Reading a nanobody interface with a bacterial DUF2442 protein

The target is a bacterial protein containing a DUF2442 domain, and the sequence here may cover only one domain of it. The binder is a nanobody, numbered sequentially along its chain rather than by an antibody scheme.

Target sequence: MYLAIKDVKPLEDYTLLLKFENNEERIFDVKPYLEIGKFKELKDKNLFESVRVSFDSIEWANQLDLDPELLYEKSYNKSVKRNI

Starting nanobody: DVQLVESGGGLVNPGGSLRLSCAASGRTSSIAAMGWFRQAPGKEREFVVAILLIASGSDAVSLEGRFTISRDNAKNTVYLQINSLRPEDTAVYYCASRESDGDSIRFLEENFDYWGQGTLVTVSS

Folding the sequences together gives this model.
């Protein structure tokens, strides 16, 4: 069983704010994946910012997508306080 | 072309653990991900766990914490550790690999290019 993505917002430093169907908001870091195949194209900021919800997950304008289970498992909870 | 050979299946008691191995050979430099699926009698094949090759080494994704994947880069081998085994874990476990040519990182059956023959895990009741 997996949680679908309900909303996505591109943030700074190749990160995404994801809202899952259970209303959790989580931060996902895309940087680790930027060297895999066509994901290298996401280094272009305009392309990175094209991300939108598609079906049960997310998609960029070049039709790249990510598994919703990957997005949930490797994200961290937005409500966790971050001291910078 | 990639060949995958699973091993380590067998009969285990409930609550036990088992470690499955999958050795990859052939054009292993083109592999972007390796993973495990399972098919129980009368059920569809389902995703269990995968490991992605990324710039910082590797990254694993699992449906449940009882399933752990690890990789021995020197041997092109991945391992599936299954803990706290239950009768419903009885299935044929398949190793699968995915090429680095994809536009998508999804853990669906259709996104994996090469498959092993499977190894049977039976959890006694």
């Amino acid at each position: 069983m997996y949680l679908a993505i309900k909303d996505v917002k591109p943030l700074e430093d190749y990160t995404l704010l994801l809202k899952f169907e259970n209303n959790e908001e989580r931060i996902f870091d895309v940087k680790p994946y930027l060297e895999i195949g066509k994901f290298k194209e996401l280094k272009d900021k305009n392309l990175f910012e094209s991300v939108r919800v598609s079906f049960d997950s997310i998609e960029w304008a070049n039709q790249l997508d990510l598994d919703p289970e990957l997005l949930y498992e490797k994200s961290y909870n937005k409500s966790v306080k971050r001291n910078i | 072309d990639v060949q995958l050979v699973e091993s380590g299946g067998g009969l285990v008691n409930p609550g036990g653990s088992l470690r499955l191995s999958c050795a990859a050979s052939g054009r292993t430099s083109s592999i972007a991900a390796m993973g495990w699926f399972r098919q129980a009698p009368g059920k569809e094949r389902e995703f269990v766990v995968a490991i992605l090759l990324i710039a910082s080494g590797s990254d694993a994704v699992s449906l449940e914490g009882r399933f752990t994947i690890s990789r021995d880069n020197a041997k092109n081998t991945v391992y599936l550790q299954i803990n706290s085994l239950r009768p419903e874990d009885t299935a044929v476990y398949y190793c699968a690999s995915r090429e680095s040519d994809g536009d998508s990182i999804r853990f669906l059956e259709e996104n994996f290019d090469y498959w092993g023959q499977g190894t049977l895990v039976t959890v006694s009741s």

The target's site has a helical face carrying Tyr33, Leu70 and Lys74, which meets the nanobody's CDR2 loop and nearby framework. Beside it lie the hydrophobic Ile36 and Phe39, a strand from Gln63 to Leu66, and the acidic Asp56, Asp65 and Asp67. This region mostly meets CDR3.

All structures and binding effects described here are computed, not measured. Each mutant is built on the running best and compared with it.

Mutant 1. In CDR3, Asp103 rests against the target's Lys38 and pairs its backbone with Asp65, while Ile105 touches the target's Phe39 and Leu66. What happens on changing aspartate 103 to threonine and isoleucine 105 to phenylalanine? Prediction: the mutant ranks better, and both changes are carried forward. Thr103 adds contact with the target's Gln63, and Phe105 also reaches Ile36 and Leu64, although the binder's Arg106 loses its salt bridges to Asp65 and Asp67. The ring may fill the hydrophobic patch more fully, but either change could account for the gain.

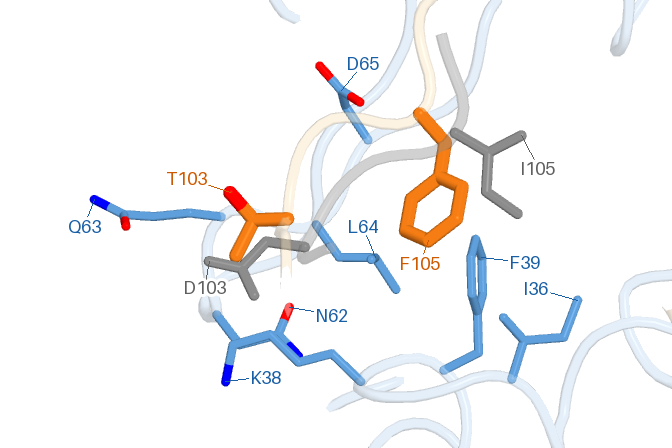
Aspartate 103 to threonine and isoleucine 105 to phenylalanine near the target's Ile36, Lys38, Phe39 and Asp65, with old side chains gray, new ones orange and target residues blue. Each close-up shows one of several predicted models, with close polar atoms joined by dashes; the discussion ignores those that don't recur across predictions.

Mutant 2. Ser100 in CDR3 only grazes the target's Gly37 and Lys38, whereas Phe105 lies against Ile36, Phe39, Leu64 and Leu66. How does the design fare with serine 100 to alanine and phenylalanine 105 to isoleucine? Prediction: it binds more weakly in the model, so the running best stands. Ala100 remains peripheral, Ile105 falls short of the target's Leu64, and Thr103 loses the target's Gln63. This fits a preference for the larger ring, though the alanine may contribute.

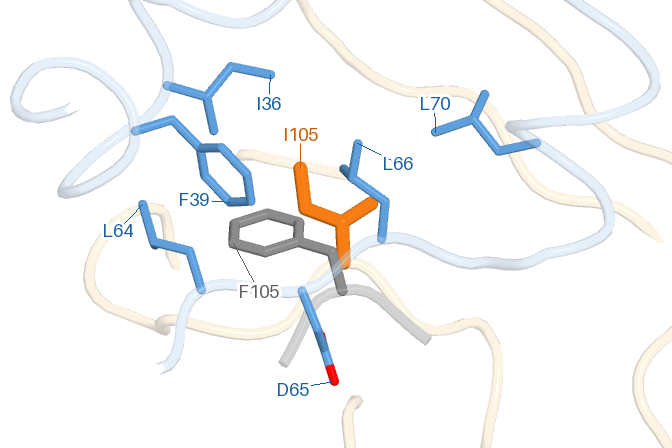
Phenylalanine 105 to isoleucine among the target's Ile36, Phe39, Leu64 and Leu66.

Mutant 3. Asp59 in CDR2 hydrogen-bonds to the target's Tyr33 and forms a salt bridge with Lys74, and Ser104 in CDR3 hydrogen-bonds to the target's Asp65. What follows from aspartate 59 to glycine with serine 104 to tyrosine? Prediction: the mutant ranks far worse, and no reliable bound structure emerges. Glycine has no side chain to make the aspartate's bonds, and tyrosine may be too bulky for the serine's place.

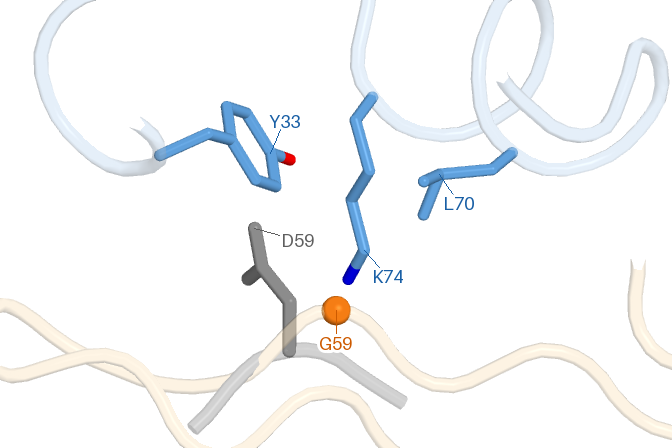
Aspartate 59 to glycine beside the target's Tyr33, Leu70 and Lys74.

Mutant 4. Phe107 in CDR3 leans on the target's Asp67 and Leu70, with a backbone hydrogen bond to Asp67. What does phenylalanine 107 to lysine do? Prediction: the effect is strongly negative, and the nanobody's placement becomes uncertain. Lysine might seem to suit an acidic neighbor, but a flexible, charged chain probably cannot replace the ring's broad packing surface.

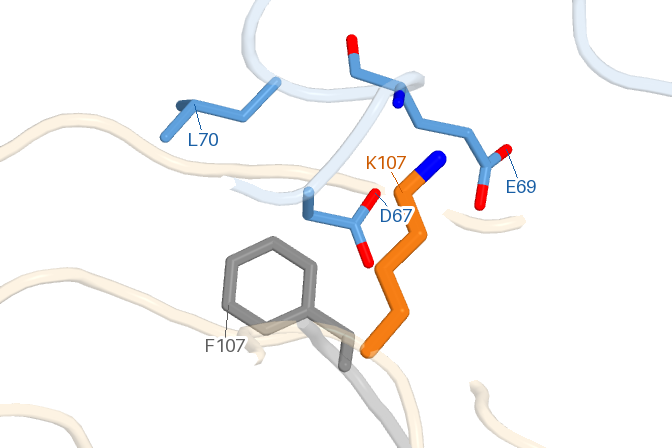
Phenylalanine 107 to lysine, overlaid on the earlier design's pose, near the target's Asp67, Glu69 and Leu70.

Mutant 5. Leu52 in CDR2 sits against the target's Tyr33 and Leu70, and Ser104 bonds to the target's Asp65. What comes of leucine 52 to isoleucine plus serine 104 to proline? Prediction: much weaker binding is expected, with no dependable model of the complex. Isoleucine branches closer to the backbone and may pack differently. Proline removes a hydroxyl and constrains a loop that pairs with the target's strand, so either change could be responsible.

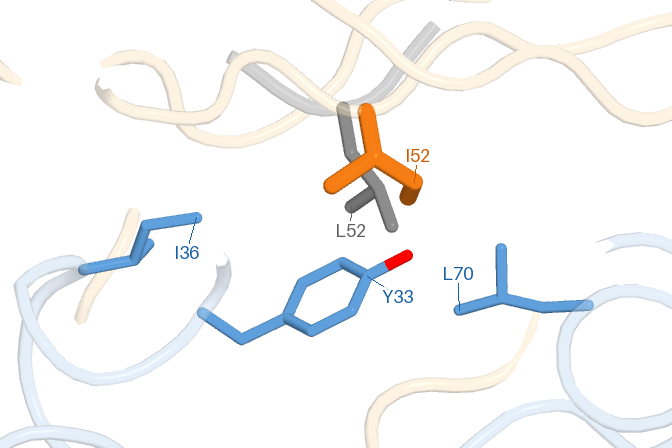
Leucine 52 to isoleucine near the target's Tyr33, Ile36 and Leu70.

Mutant 6. Asp59 links to the target's Tyr33 and Lys74, while Ser100 lies at the fringe by the target's Gly37 and Lys38. Where do aspartate 59 to methionine and serine 100 to arginine take the design? Prediction: it ranks far below the running best, without a trustworthy binding position. Methionine cannot form the salt bridge, and arginine may bring unwelcome positive charge toward the target's Lys38.

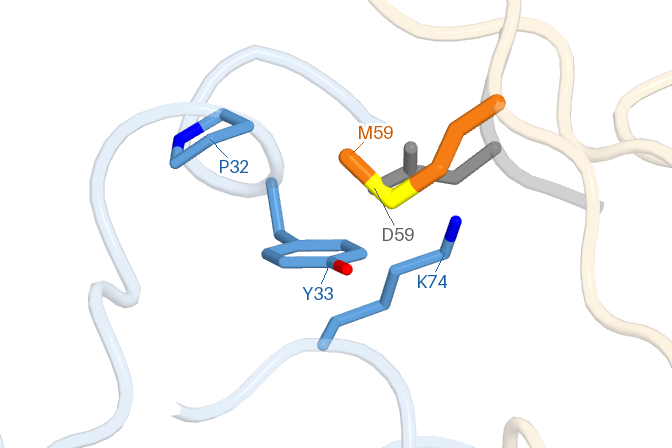
Aspartate 59 to methionine beside the target's Pro32, Tyr33 and Lys74.

Mutant 7. Arg106 in CDR3 forms a salt bridge with the target's Asp56 and touches Asp65. What is the effect of arginine 106 to lysine? Prediction: this mutant is predicted to bind more tightly and becomes the running best. Lys106 keeps both interactions and adds contact with the target's Asp67. Meanwhile the binder's Ile54 loses contact with Ile36, and Phe105 loses its backbone bond to Asp67. The slimmer positive group may fit better among the aspartates, though the contacts alone do not settle why.

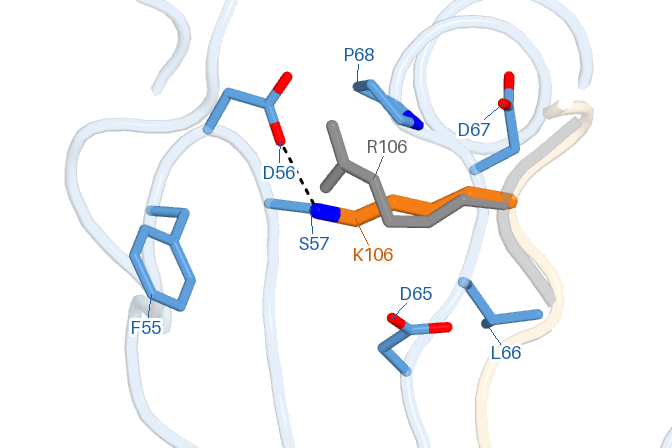
Arginine 106 to lysine among the target's Asp56, Asp65 and Asp67.

Mutant 8. Thr103 contacts the target's Lys38 and Gln63 and the backbone of Asp65, and Lys106 bridges to the target's Asp56. How do threonine 103 to asparagine and lysine 106 to serine play out? Prediction: the result ranks much worse, and the complex cannot be modelled with confidence. Serine lacks the charge and reach for that salt bridge, a plausible cause, though asparagine also gives up threonine's branched shape.

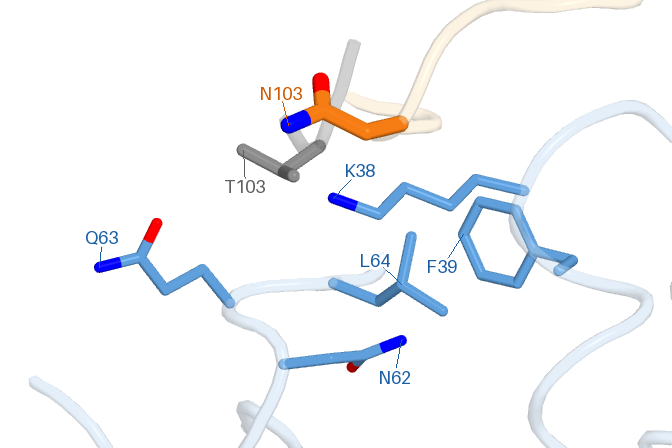
Threonine 103 to asparagine near the target's Lys38, Phe39 and Gln63.

Mutant 9. In the running best, Leu52 touches the target's Tyr33 and Ile36, and Gly102 in CDR3 just brushes the target's Lys38 and Leu64. What about leucine 52 to threonine with glycine 102 to serine? Prediction: the design is expected to bind far more weakly. Thr52 retains only Tyr33, Ser102 skims only Lys38, and Thr103 loses the target's Gln63. New contacts from the binder's Ile54, Ala55 and Phe107 do not rescue it. Reduced hydrophobic packing at 52 or lost flexibility at 102 could explain the drop.

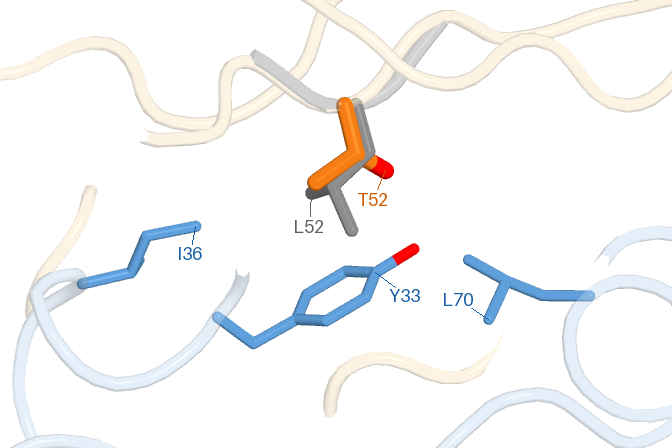
Leucine 52 to threonine near the target's Tyr33, Ile36 and Leu70.

Mutant 10. Asp59 engages the target's Tyr33 and Lys74, and Phe107 rests on the target's Asp67. What results from aspartate 59 to serine and phenylalanine 107 to isoleucine? Prediction: the effect is sharply negative, leaving the binding arrangement unresolved. Serine can hydrogen-bond but has no charge to pair with Lys74, and isoleucine is hydrophobic but lacks a flat ring. Either loss might matter.

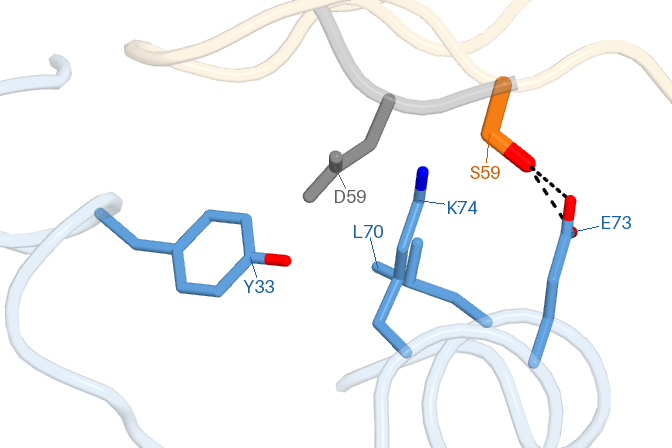
Aspartate 59 to serine near the target's Tyr33, Glu73 and Lys74.

Mutant 11. Leu52 lies against the target's Tyr33 and Ile36, and Lys106 sits among the target's Asp56, Asp65 and Asp67. How does the interface respond to leucine 52 to tyrosine and lysine 106 to tyrosine? Prediction: the mutant falls far down the ranking, with no convincing docked structure. A ring may crowd position 52, and a neutral tyrosine at 106 cannot balance the acidic cluster.

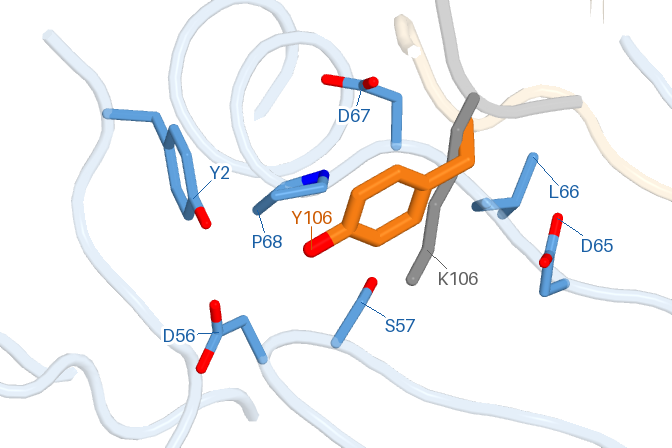
Lysine 106 to tyrosine near the target's Asp56, Asp65 and Asp67.

Mutant 12. Again Leu52 starts on the target's Tyr33 and Ile36, with Gly102 at the edge of the target's Lys38 and Leu64. What do leucine 52 to phenylalanine and glycine 102 to glutamine bring? Prediction: modelled binding is much weaker. Phe52 keeps Tyr33 and trades Ile36 for Leu70, the binder's Ile54 regains Ile36, and Gln102 only grazes Lys38. These modest shifts do not explain so large a loss. The cause may be the ring's fit or a loop shape that needs glycine.

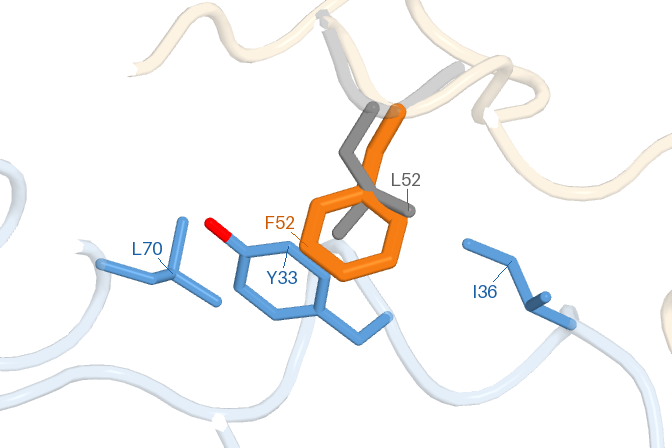
Leucine 52 to phenylalanine beside the target's Tyr33, Ile36 and Leu70.

Mutant 13. Lys106 pairs with the target's Asp56 and touches Asp65 and Asp67. What happens with lysine 106 to glutamate alone? Prediction: the effect is heavily negative, and no bound position can be assigned reliably. The change reverses the charge beside a cluster of aspartates, so repulsion probably replaces attraction.

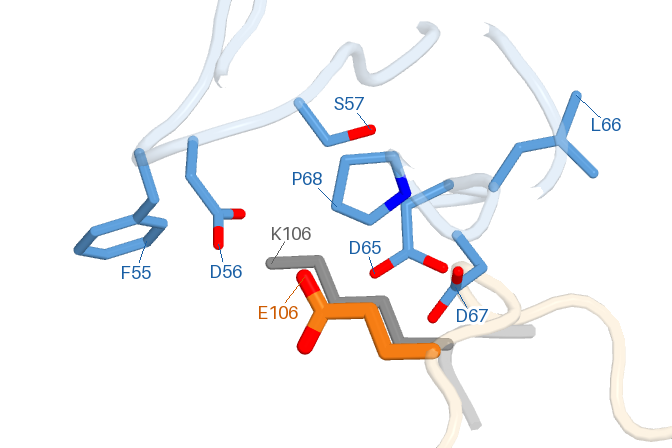
Lysine 106 to glutamate, overlaid on the earlier design's pose, near the target's Asp56, Asp65 and Asp67.

Mutant 14. Leu53 in CDR2 makes only glancing contact with the target's Ile36, while Lys106 holds the target's Asp56. What is the outcome of leucine 53 to tryptophan with lysine 106 to asparagine? Prediction: this pair ranks far worse and yields no credible complex. As with serine, tyrosine and glutamate, the positive charge at 106 is gone. That may be enough, although tryptophan's bulk could add to the cost.

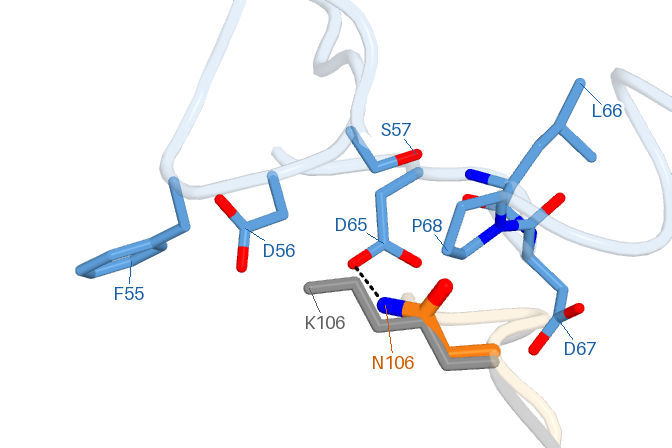
Lysine 106 to asparagine near the target's Asp56, Asp65 and Asp67.

Mutant 15. Leu53 skims the target's Ile36, and Gly102 skims the target's Lys38 and Leu64. What do leucine 53 to threonine and glycine 102 to methionine do? Prediction: binding is computed to be far weaker, with the nanobody's position in doubt. Such faint contacts offer little explanation. Threonine may disturb CDR2, or CDR3 may depend on glycine's backbone freedom.

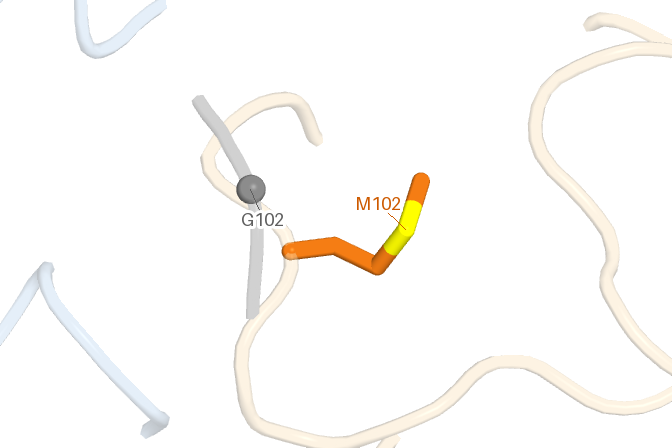
Glycine 102 to methionine, with no target residue close enough to be drawn.

Mutant 16. In CDR2, Leu53 brushes the target's Ile36, and Ile54 contacts the target's Pro32 and Tyr33. What follows from leucine 53 to phenylalanine and isoleucine 54 to leucine? Prediction: the mutant ranks better, and both changes are kept. Phe53 still hardly reaches Ile36, and Leu54 keeps Tyr33 but leaves Pro32. The contacts do not account for the gain, and neither change can be credited alone.

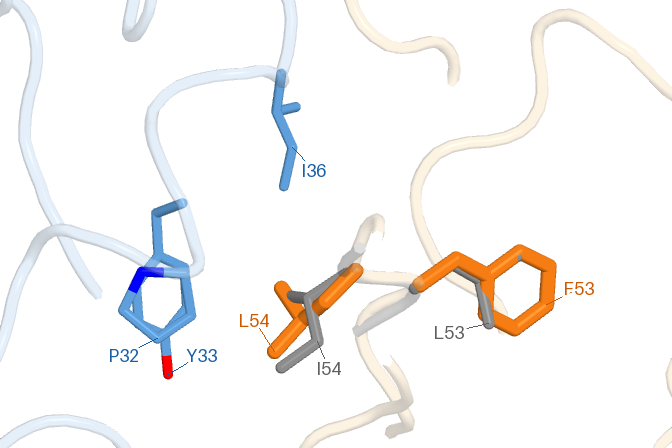
Leucine 53 to phenylalanine and isoleucine 54 to leucine near the target's Pro32, Tyr33 and Ile36.

Mutant 16 is the best design overall. It carries Phe53, Leu54, Thr103, Phe105 and Lys106, ranks far better than the start, and has a confidently predicted interface.

Final nanobody: DVQLVESGGGLVNPGGSLRLSCAASGRTSSIAAMGWFRQAPGKEREFVVAILFLASGSDAVSLEGRFTISRDNAKNTVYLQINSLRPEDTAVYYCASRESDGTSFKFLEENFDYWGQGTLVTVSS

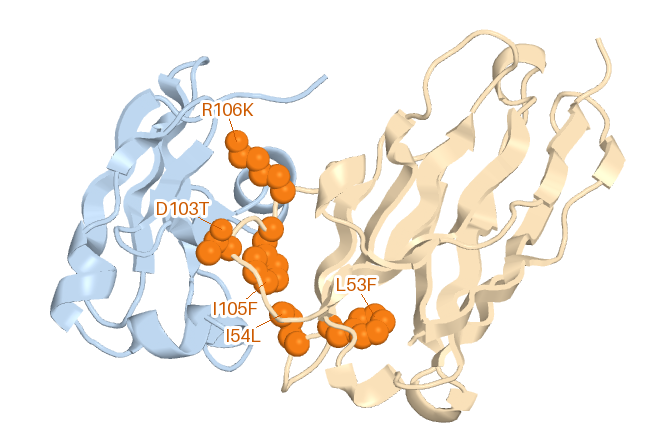
The whole final complex, with the target pale blue, the binder pale orange and side chains that differ from the start as orange spheres.

What, then, does this target want? The predictions favor a CDR3 that runs along the target's strand, with Thr103, Ser104 and Phe105 hydrogen-bonding to Asp65 and Phe105 filling the patch of Ile36, Phe39, Leu64 and Leu66. The clearest evidence comes from single changes. Position 106 favors a positive charge facing the target's Asp56, with lysine ahead of arginine, and position 107 favors phenylalanine over lysine beside the target's Asp67.

In CDR2, the predictions favor hydrophobic side chains at 52 to 54, with Leu52 and Leu54 on the target's Tyr33, and an aspartate at 59 linking the target's Tyr33 and Lys74. They argue against an acidic or neutral residue at 106 and against losing the ring at 107. Replacing Leu52, Asp59, Gly102 or Ser104 also looks risky, though each is tested only alongside another change.